Scientist: The target is a bacterial spermidine synthase, with this sequence: MEAQMFNYHCWLGVTEPALLQPQCQRLLCSSGFTIINFTEHYFTPYGYTALWLLAESHAALHTFPEQQRSYLELSSCVESLYLRFRQQLLAEDSLRLLE

The starting design is a 94-residue minibinder: MDEEEREFAYALIKSMGIKDEEDKEIFFRAMELYFRVKEDLRKGRFEEAEKEIEEYERLANLLDERGAPEARSFAFDLLKILKSLIEYAKERAQ

Predicted structure:
């Protein structure tokens, strides 16, 4: 059965929103995604979430500074954009991809 | 929900400062449904995903009624995303 959606998530070693949000957005755009809507949340006592609604896709970033890592996820109905994003993410040293 | 997703959900609960044990359970259940929706959409199980989104929405409304503003706002933003994703996936399956 053919996949209807491609889901990916990973942990990043960076937790600073001022670095993460622009870099993640840049990778989404350079991969070919179209941003439909963007929302963000700064939580108390800590943590930041960025949510991108994309054409036929979604991305989310969640920081956990107390754990010194951040959670990034992507869900896309468009395989080529999904693969391009993952390829660019693997090459992006500034985000410090973990396992 | 796998272990990594469970860890993520617990980390969010801490980040949001959710203290009430019932609110924690409601939020954790909502996140469980969030991940189940995405898996069911991956597999083309649209009827299951629709039911999961309906239950997610019920839990998001419950958090709202209980006055948990950080969890509520986040949950409603995710609800909008889930509703968009199922429409995208359905259109692709046609």
């Amino acid at each position: 059965m053919e996949a209807q959606m491609f889901n990916y998530h990973c942990w990043l070693g960076v937790t600073e929103p001022a670095l993460l949000q622009p870099q993640c957005q840049r990778l989404l755009c350079s991969s070919g995604f179209t941003i439909i809507n963007f929302t963000e949340h700064y939580f108390t006592p800590y943590g930041y979430t960025a949510l991108w609604l994309l054409a036929e896709s979604h991305a989310a970033l969640h920081t956990f500074p107390e754990q010194q890592r951040s959670y990034l996820e992507l869900s896309s109905c468009v395989e080529s954009l999904y693969l391009r994003f993952r390829q660019q993410l693997l090459a992006e040293d500034s985000l410090r991809l973990l396992e | 929900m796998d272990e990594e997703e469970r860890e993520f959900a617990y980390a969010l609960i801490k980040s949001m400062g959710i203290k009430d044990e019932e609110d924690k359970e409601i939020f954790f259940r909502a996140m469980e449904l969030y991940f189940r929706v995405k898996e069911d959409l991956r597999k083309g199980r649209f009827e299951e995903a629709e039911k999961e989104i309906e239950e997610y929405e019920r839990l998001a409304n419950l958090l709202d009624e209980r006055g948990a503003p950080e969890a509520r706002s986040f949950a409603f933003d995710l609800l909008k995303i889930l509703k968009s994703l199922i429409e995208y996936a359905k259109e692709r399956a046609q």

How does it sit?

Colleague: Its first helix lies against the target's W11, F64 and Y71, its second reaches M5, N7 and E73, and its fourth runs across F43, L51 and H58. All structures and binding effects here come from computation, not measurement.

Scientist: What do L12F and R92Q do?

Colleague: Predicted binding is about unchanged. In the first helix, F12 keeps the target's F64 and adds F43 and H62, while in the fourth, Q92 loses arginine's hydrogen bond to the target's C77 backbone. Gain and loss may cancel, and the start remains the incumbent.

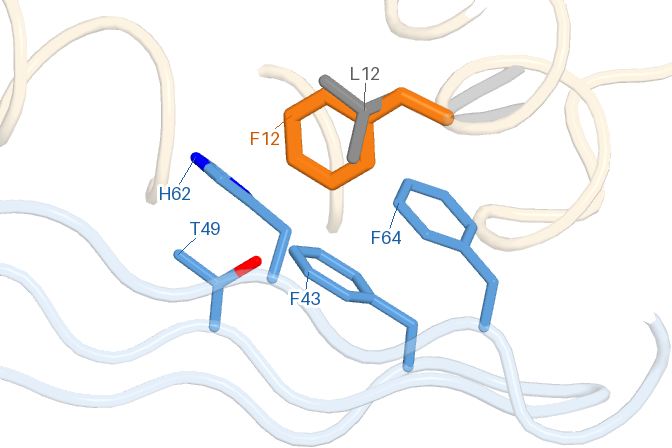
L12F beside target F43, T49, H62 and F64, with the old side chain gray, the new orange and target residues blue. Each close-up shows one of several predicted models, with close polar atoms joined by dashes; the text follows the consensus of the predictions, so the two can differ.

Scientist: And S15P with F74W?

Colleague: That variant is predicted to bind far worse, with no reliable placement on the target. S15 lay against the target's Y46, and F74 against F43, T49 and H62. Proline may disrupt the first helix, or tryptophan may be too bulky.

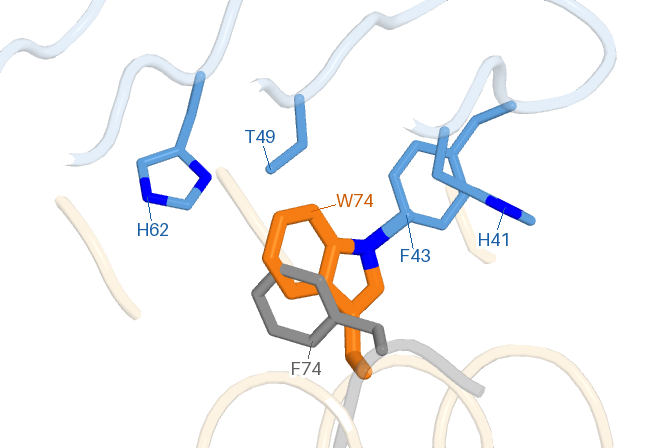
F74W with target H41, F43, T49 and H62.

Scientist: How about K38S and Y88A?

Colleague: They make a far poorer predicted binder. In the second helix, K38 forms a salt bridge with the target's E73 and hydrogen-bonds to S75, and serine keeps neither link. In the fourth, A88 retains the target's E56 but loses A55 and the bond to L54's backbone. Either loss could matter.

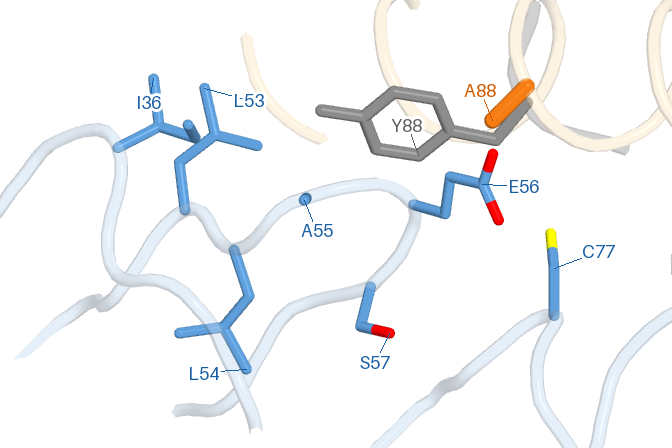
Y88A with target I36, L53 through S57, and C77.

Scientist: What about G17N and I81F?

Colleague: This pair is predicted to bind far worse. Loop residue 17 loses its faint contact with the target's T44 and P45. F81 adds the target's L53 to L51 and H58, but binder Y34 loses its bond to H58. The ring may crowd that spot, or the loop may need glycine's flexibility.

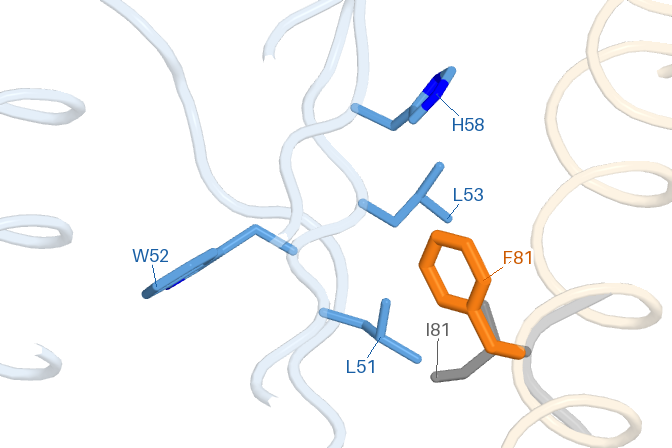
I81F with target L51, W52, L53 and H58, the old binder overlaid on the new pose.

Scientist: Suppose we take E4R and K43Q.

Colleague: The result is a poorer predicted binder. E4 hydrogen-bonds to the target's H9 and W11. Arginine gains a salt bridge to E99 but loses the W11 bond, so an acid may suit this site better. Binder residue 43 only grazed the target's M1.

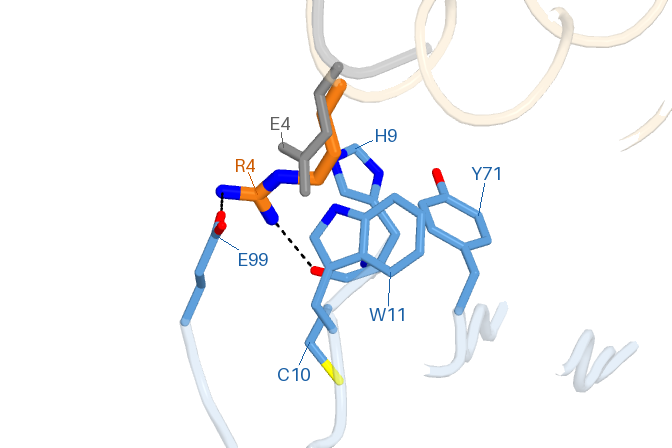
E4R with target H9, C10, W11, Y71 and E99.

Scientist: And D77A with I81Q?

Colleague: The variant is predicted to bind worse. Alanine removes the fourth helix's hydrogen bond to the target's H41. Q81 bonds to the target's H58 and W52 backbone but leaves L51, so the new polar links may not repay the lost bond and hydrophobic packing.

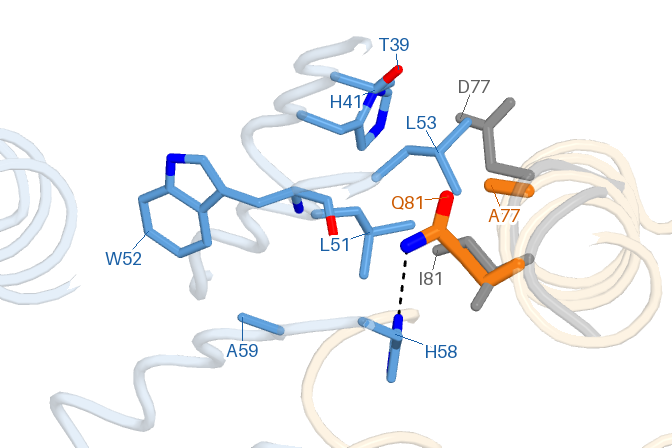
I81Q and D77A with target T39, H41, L51, W52, L53, H58 and A59.

Scientist: What do E4D and R42Q give?

Colleague: A better predicted binder, which becomes the incumbent. The shorter acid keeps both hydrogen bonds, to the target's H9 and W11, and now rests against H9. In the second helix, Q42 preserves contact with the target's Q4 and M5 and adds a bond to N7. Either mutation could be responsible.

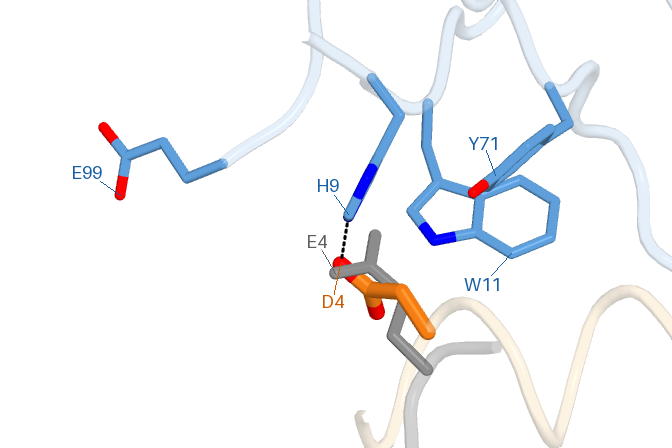
E4D with target H9, W11, Y71 and E99.

Scientist: How do K14I and K80Y compare with that?

Colleague: They are predicted to bind about equally well, so the incumbent stays. Residue 14 only brushes the target's P45 either way. Y80 reaches the target's L53 where lysine had no lasting partner, but both positions seem peripheral.

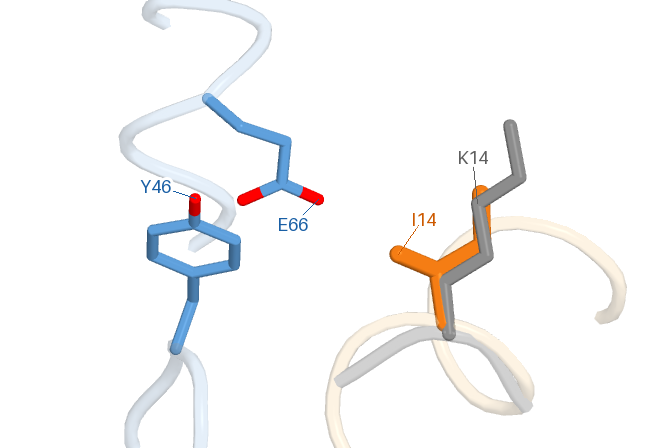
K14I with target Y46 and E66.

Scientist: What about F74L with Y88A?

Colleague: This variant is predicted to bind better, and both mutations carry forward. L74 touches the target's F43 and T49 more lightly than phenylalanine, and A88 again keeps only E56. Binder E5 and D77 gain contact with the target's H9 and L51, but the contacts don't clearly explain the improvement. It does suggest that K38S drove the earlier drop alongside Y88A.

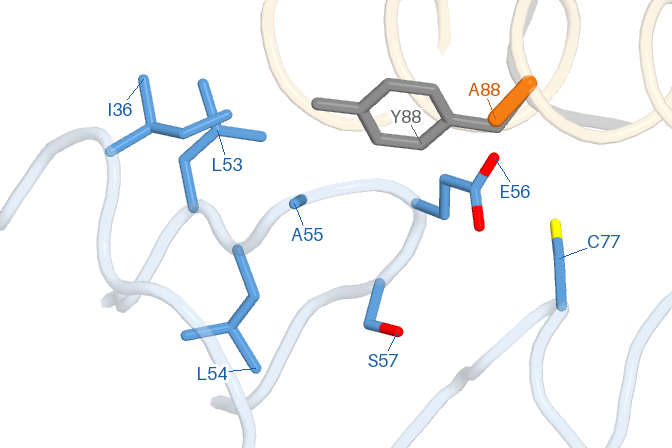
Y88A with target I36, L53 through S57, and C77.

Scientist: And D2S with L74K?

Colleague: They give a far poorer predicted binder. Residue 2 hardly reaches the target's H9 in either form. K74 hydrogen-bonds to the target's T49 but puts a charge beside F43, where shielding it from water is probably costly. Binder D4 also loses its bond to the target's W11.

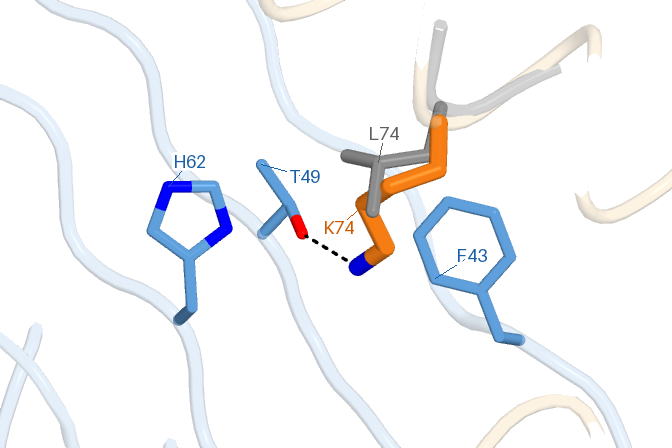
L74K with target F43, T49 and H62, the old binder overlaid on the new pose.

Scientist: What happens with Y34N and L74F?

Colleague: Predicted binding stays about level, and the incumbent holds. N34 gives up the second helix's hydrogen bonds to the target's H58 and E73, while F74 lies against H41, F43, T49, L51 and H62. The ring may compensate, or those bonds may be dispensable.

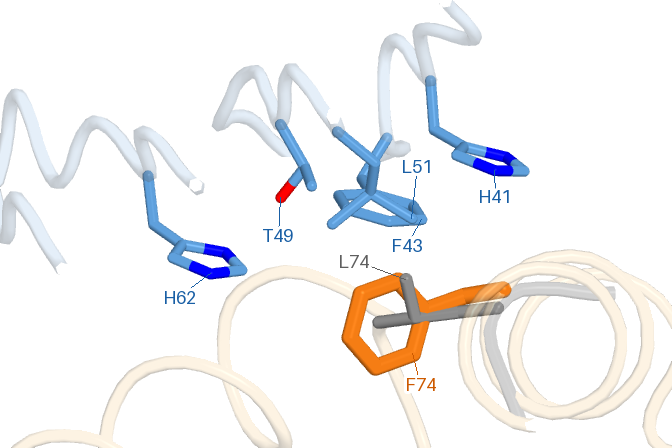
L74F with target H41, F43, T49, L51 and H62.

Scientist: And E7F with A93F?

Colleague: That variant is predicted to bind worse. F7 lies against the target's W11, Q67 and R69, but sacrifices glutamate's salt bridge to R69. Near the binder's end, F93 settles on the target's Q4. The added packing may not replace the charge pair.

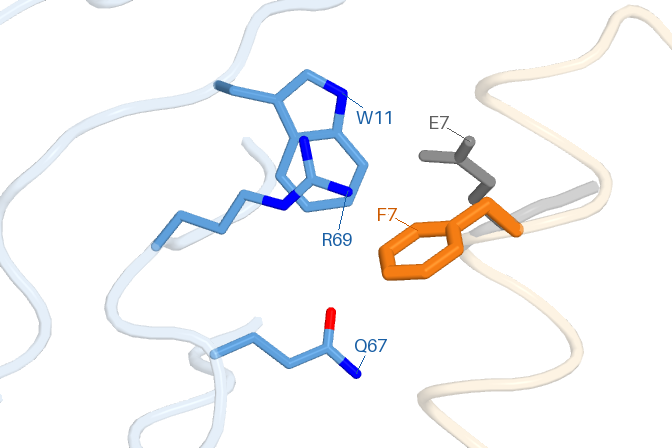
E7F with target W11, Q67 and R69.

Scientist: How do K38F and D77E fare?

Colleague: They make a comparable predicted binder and aren't kept. F38 loses the salt bridge to the target's E73 but covers N7, H58 and S75. E77 trades the bond to the target's H41 for contact with T39. Given the serine variant, position 38 may need size more than charge.

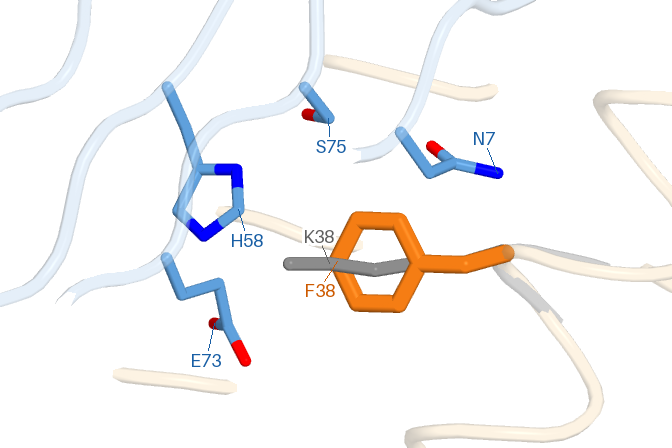
K38F with target N7, H58, E73 and S75.

Scientist: What about F8A and E70Q?

Colleague: The pair is predicted to bind better and becomes the incumbent. A8 keeps the target's F64 and Y71, while binder D4 and L12 take up W11 and H62, which the ring had covered. Perhaps the first helix seats more easily. In the fourth, Q70 stays on the target's F43, sheds a charge and bonds to T44's backbone. Their contributions can't be separated.

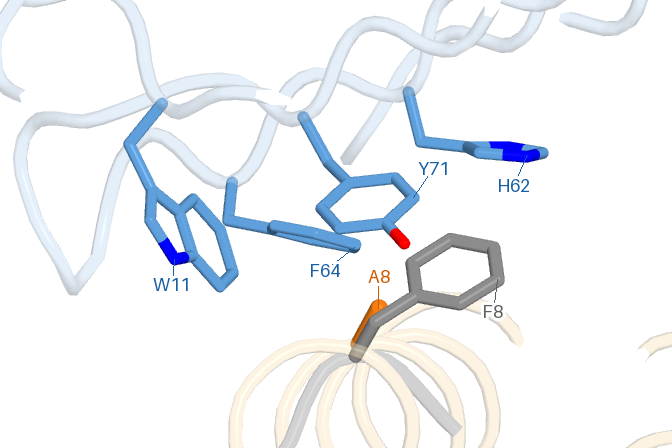
F8A with target W11, H62, F64 and Y71.

Scientist: And M16Q with A89L?

Colleague: Predicted binding is much the same, so neither is adopted. Q16 touches the target's F43 as methionine did. Late in the fourth helix, L89 covers the target's A3, Q4, M5 and C77, far more than alanine, with no evident benefit.

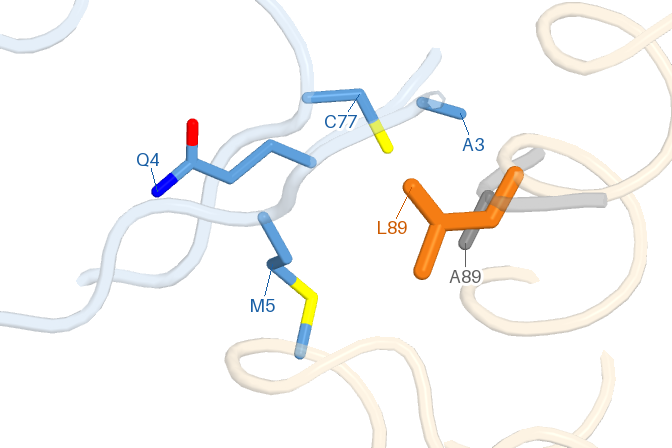
A89L with target A3, Q4, M5 and C77.

Scientist: What of S73T with A89F?

Colleague: It is a similar predicted binder, and the incumbent stands. Binder residue 73 only skims the target's H41 either way, and F89 rests on A3 and Q4. Position 89 seems to accept bulk without rewarding it.

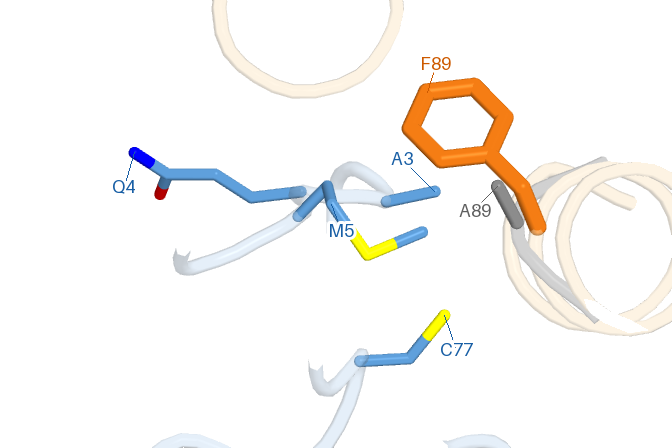
A89F with target A3, Q4, M5 and C77.

Scientist: And Q42S with R92I?

Colleague: This variant is predicted to bind about as well, and isn't retained. S42 loses the bond to the target's N7. I92 still touches the target's C77 but drops the backbone bond and the salt bridge to E56. These links appear expendable, which casts doubt on N7 as the reason for the earlier gain.

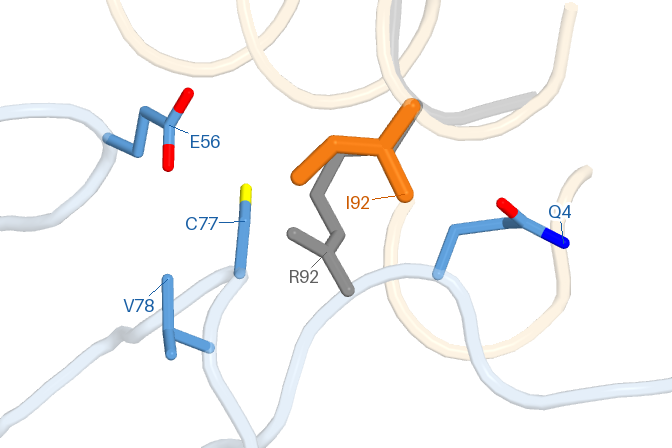
R92I with target Q4, E56, C77 and V78.

Scientist: Which design is best overall?

Colleague: The incumbent, carrying E4D, F8A, R42Q, E70Q, F74L and Y88A. It is predicted to bind far better than the start, with a confidently modelled interface: MDEDEREAAYALIKSMGIKDEEDKEIFFRAMELYFRVKEDLQKGRFEEAEKEIEEYERLANLLDERGAPQARSLAFDLLKILKSLIEAAKERAQ

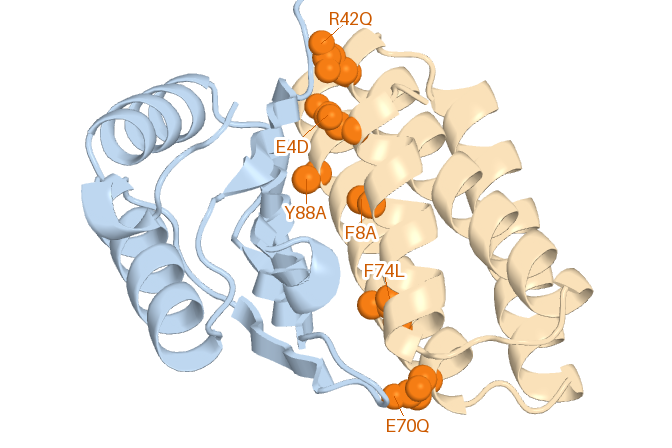
The final complex, target pale blue and binder pale orange, with side chains that differ from the start as orange spheres.

Scientist: So what does this target want?

Colleague: The mutations came in pairs, so single preferences are inferences. The predictions favor acids at binder positions 4 and 7, facing the target's H9, W11 and R69. They favor moderate hydrophobic side chains, with leucine or phenylalanine at 12 and 74 near the target's F64 and F43, and isoleucine at 81 against L51 and H58. Position 38 suits a large residue near the target's S75, 70 a neutral amide by T44, and 77 an acid near H41 or T39. Alanine suffices at 8 and 88.

They argue against arginine at 4, proline at 15, serine at 38, lysine or tryptophan at 74, and phenylalanine or glutamine at 81. Extra contact alone, as at 80 and 89, brings no evident predicted gain.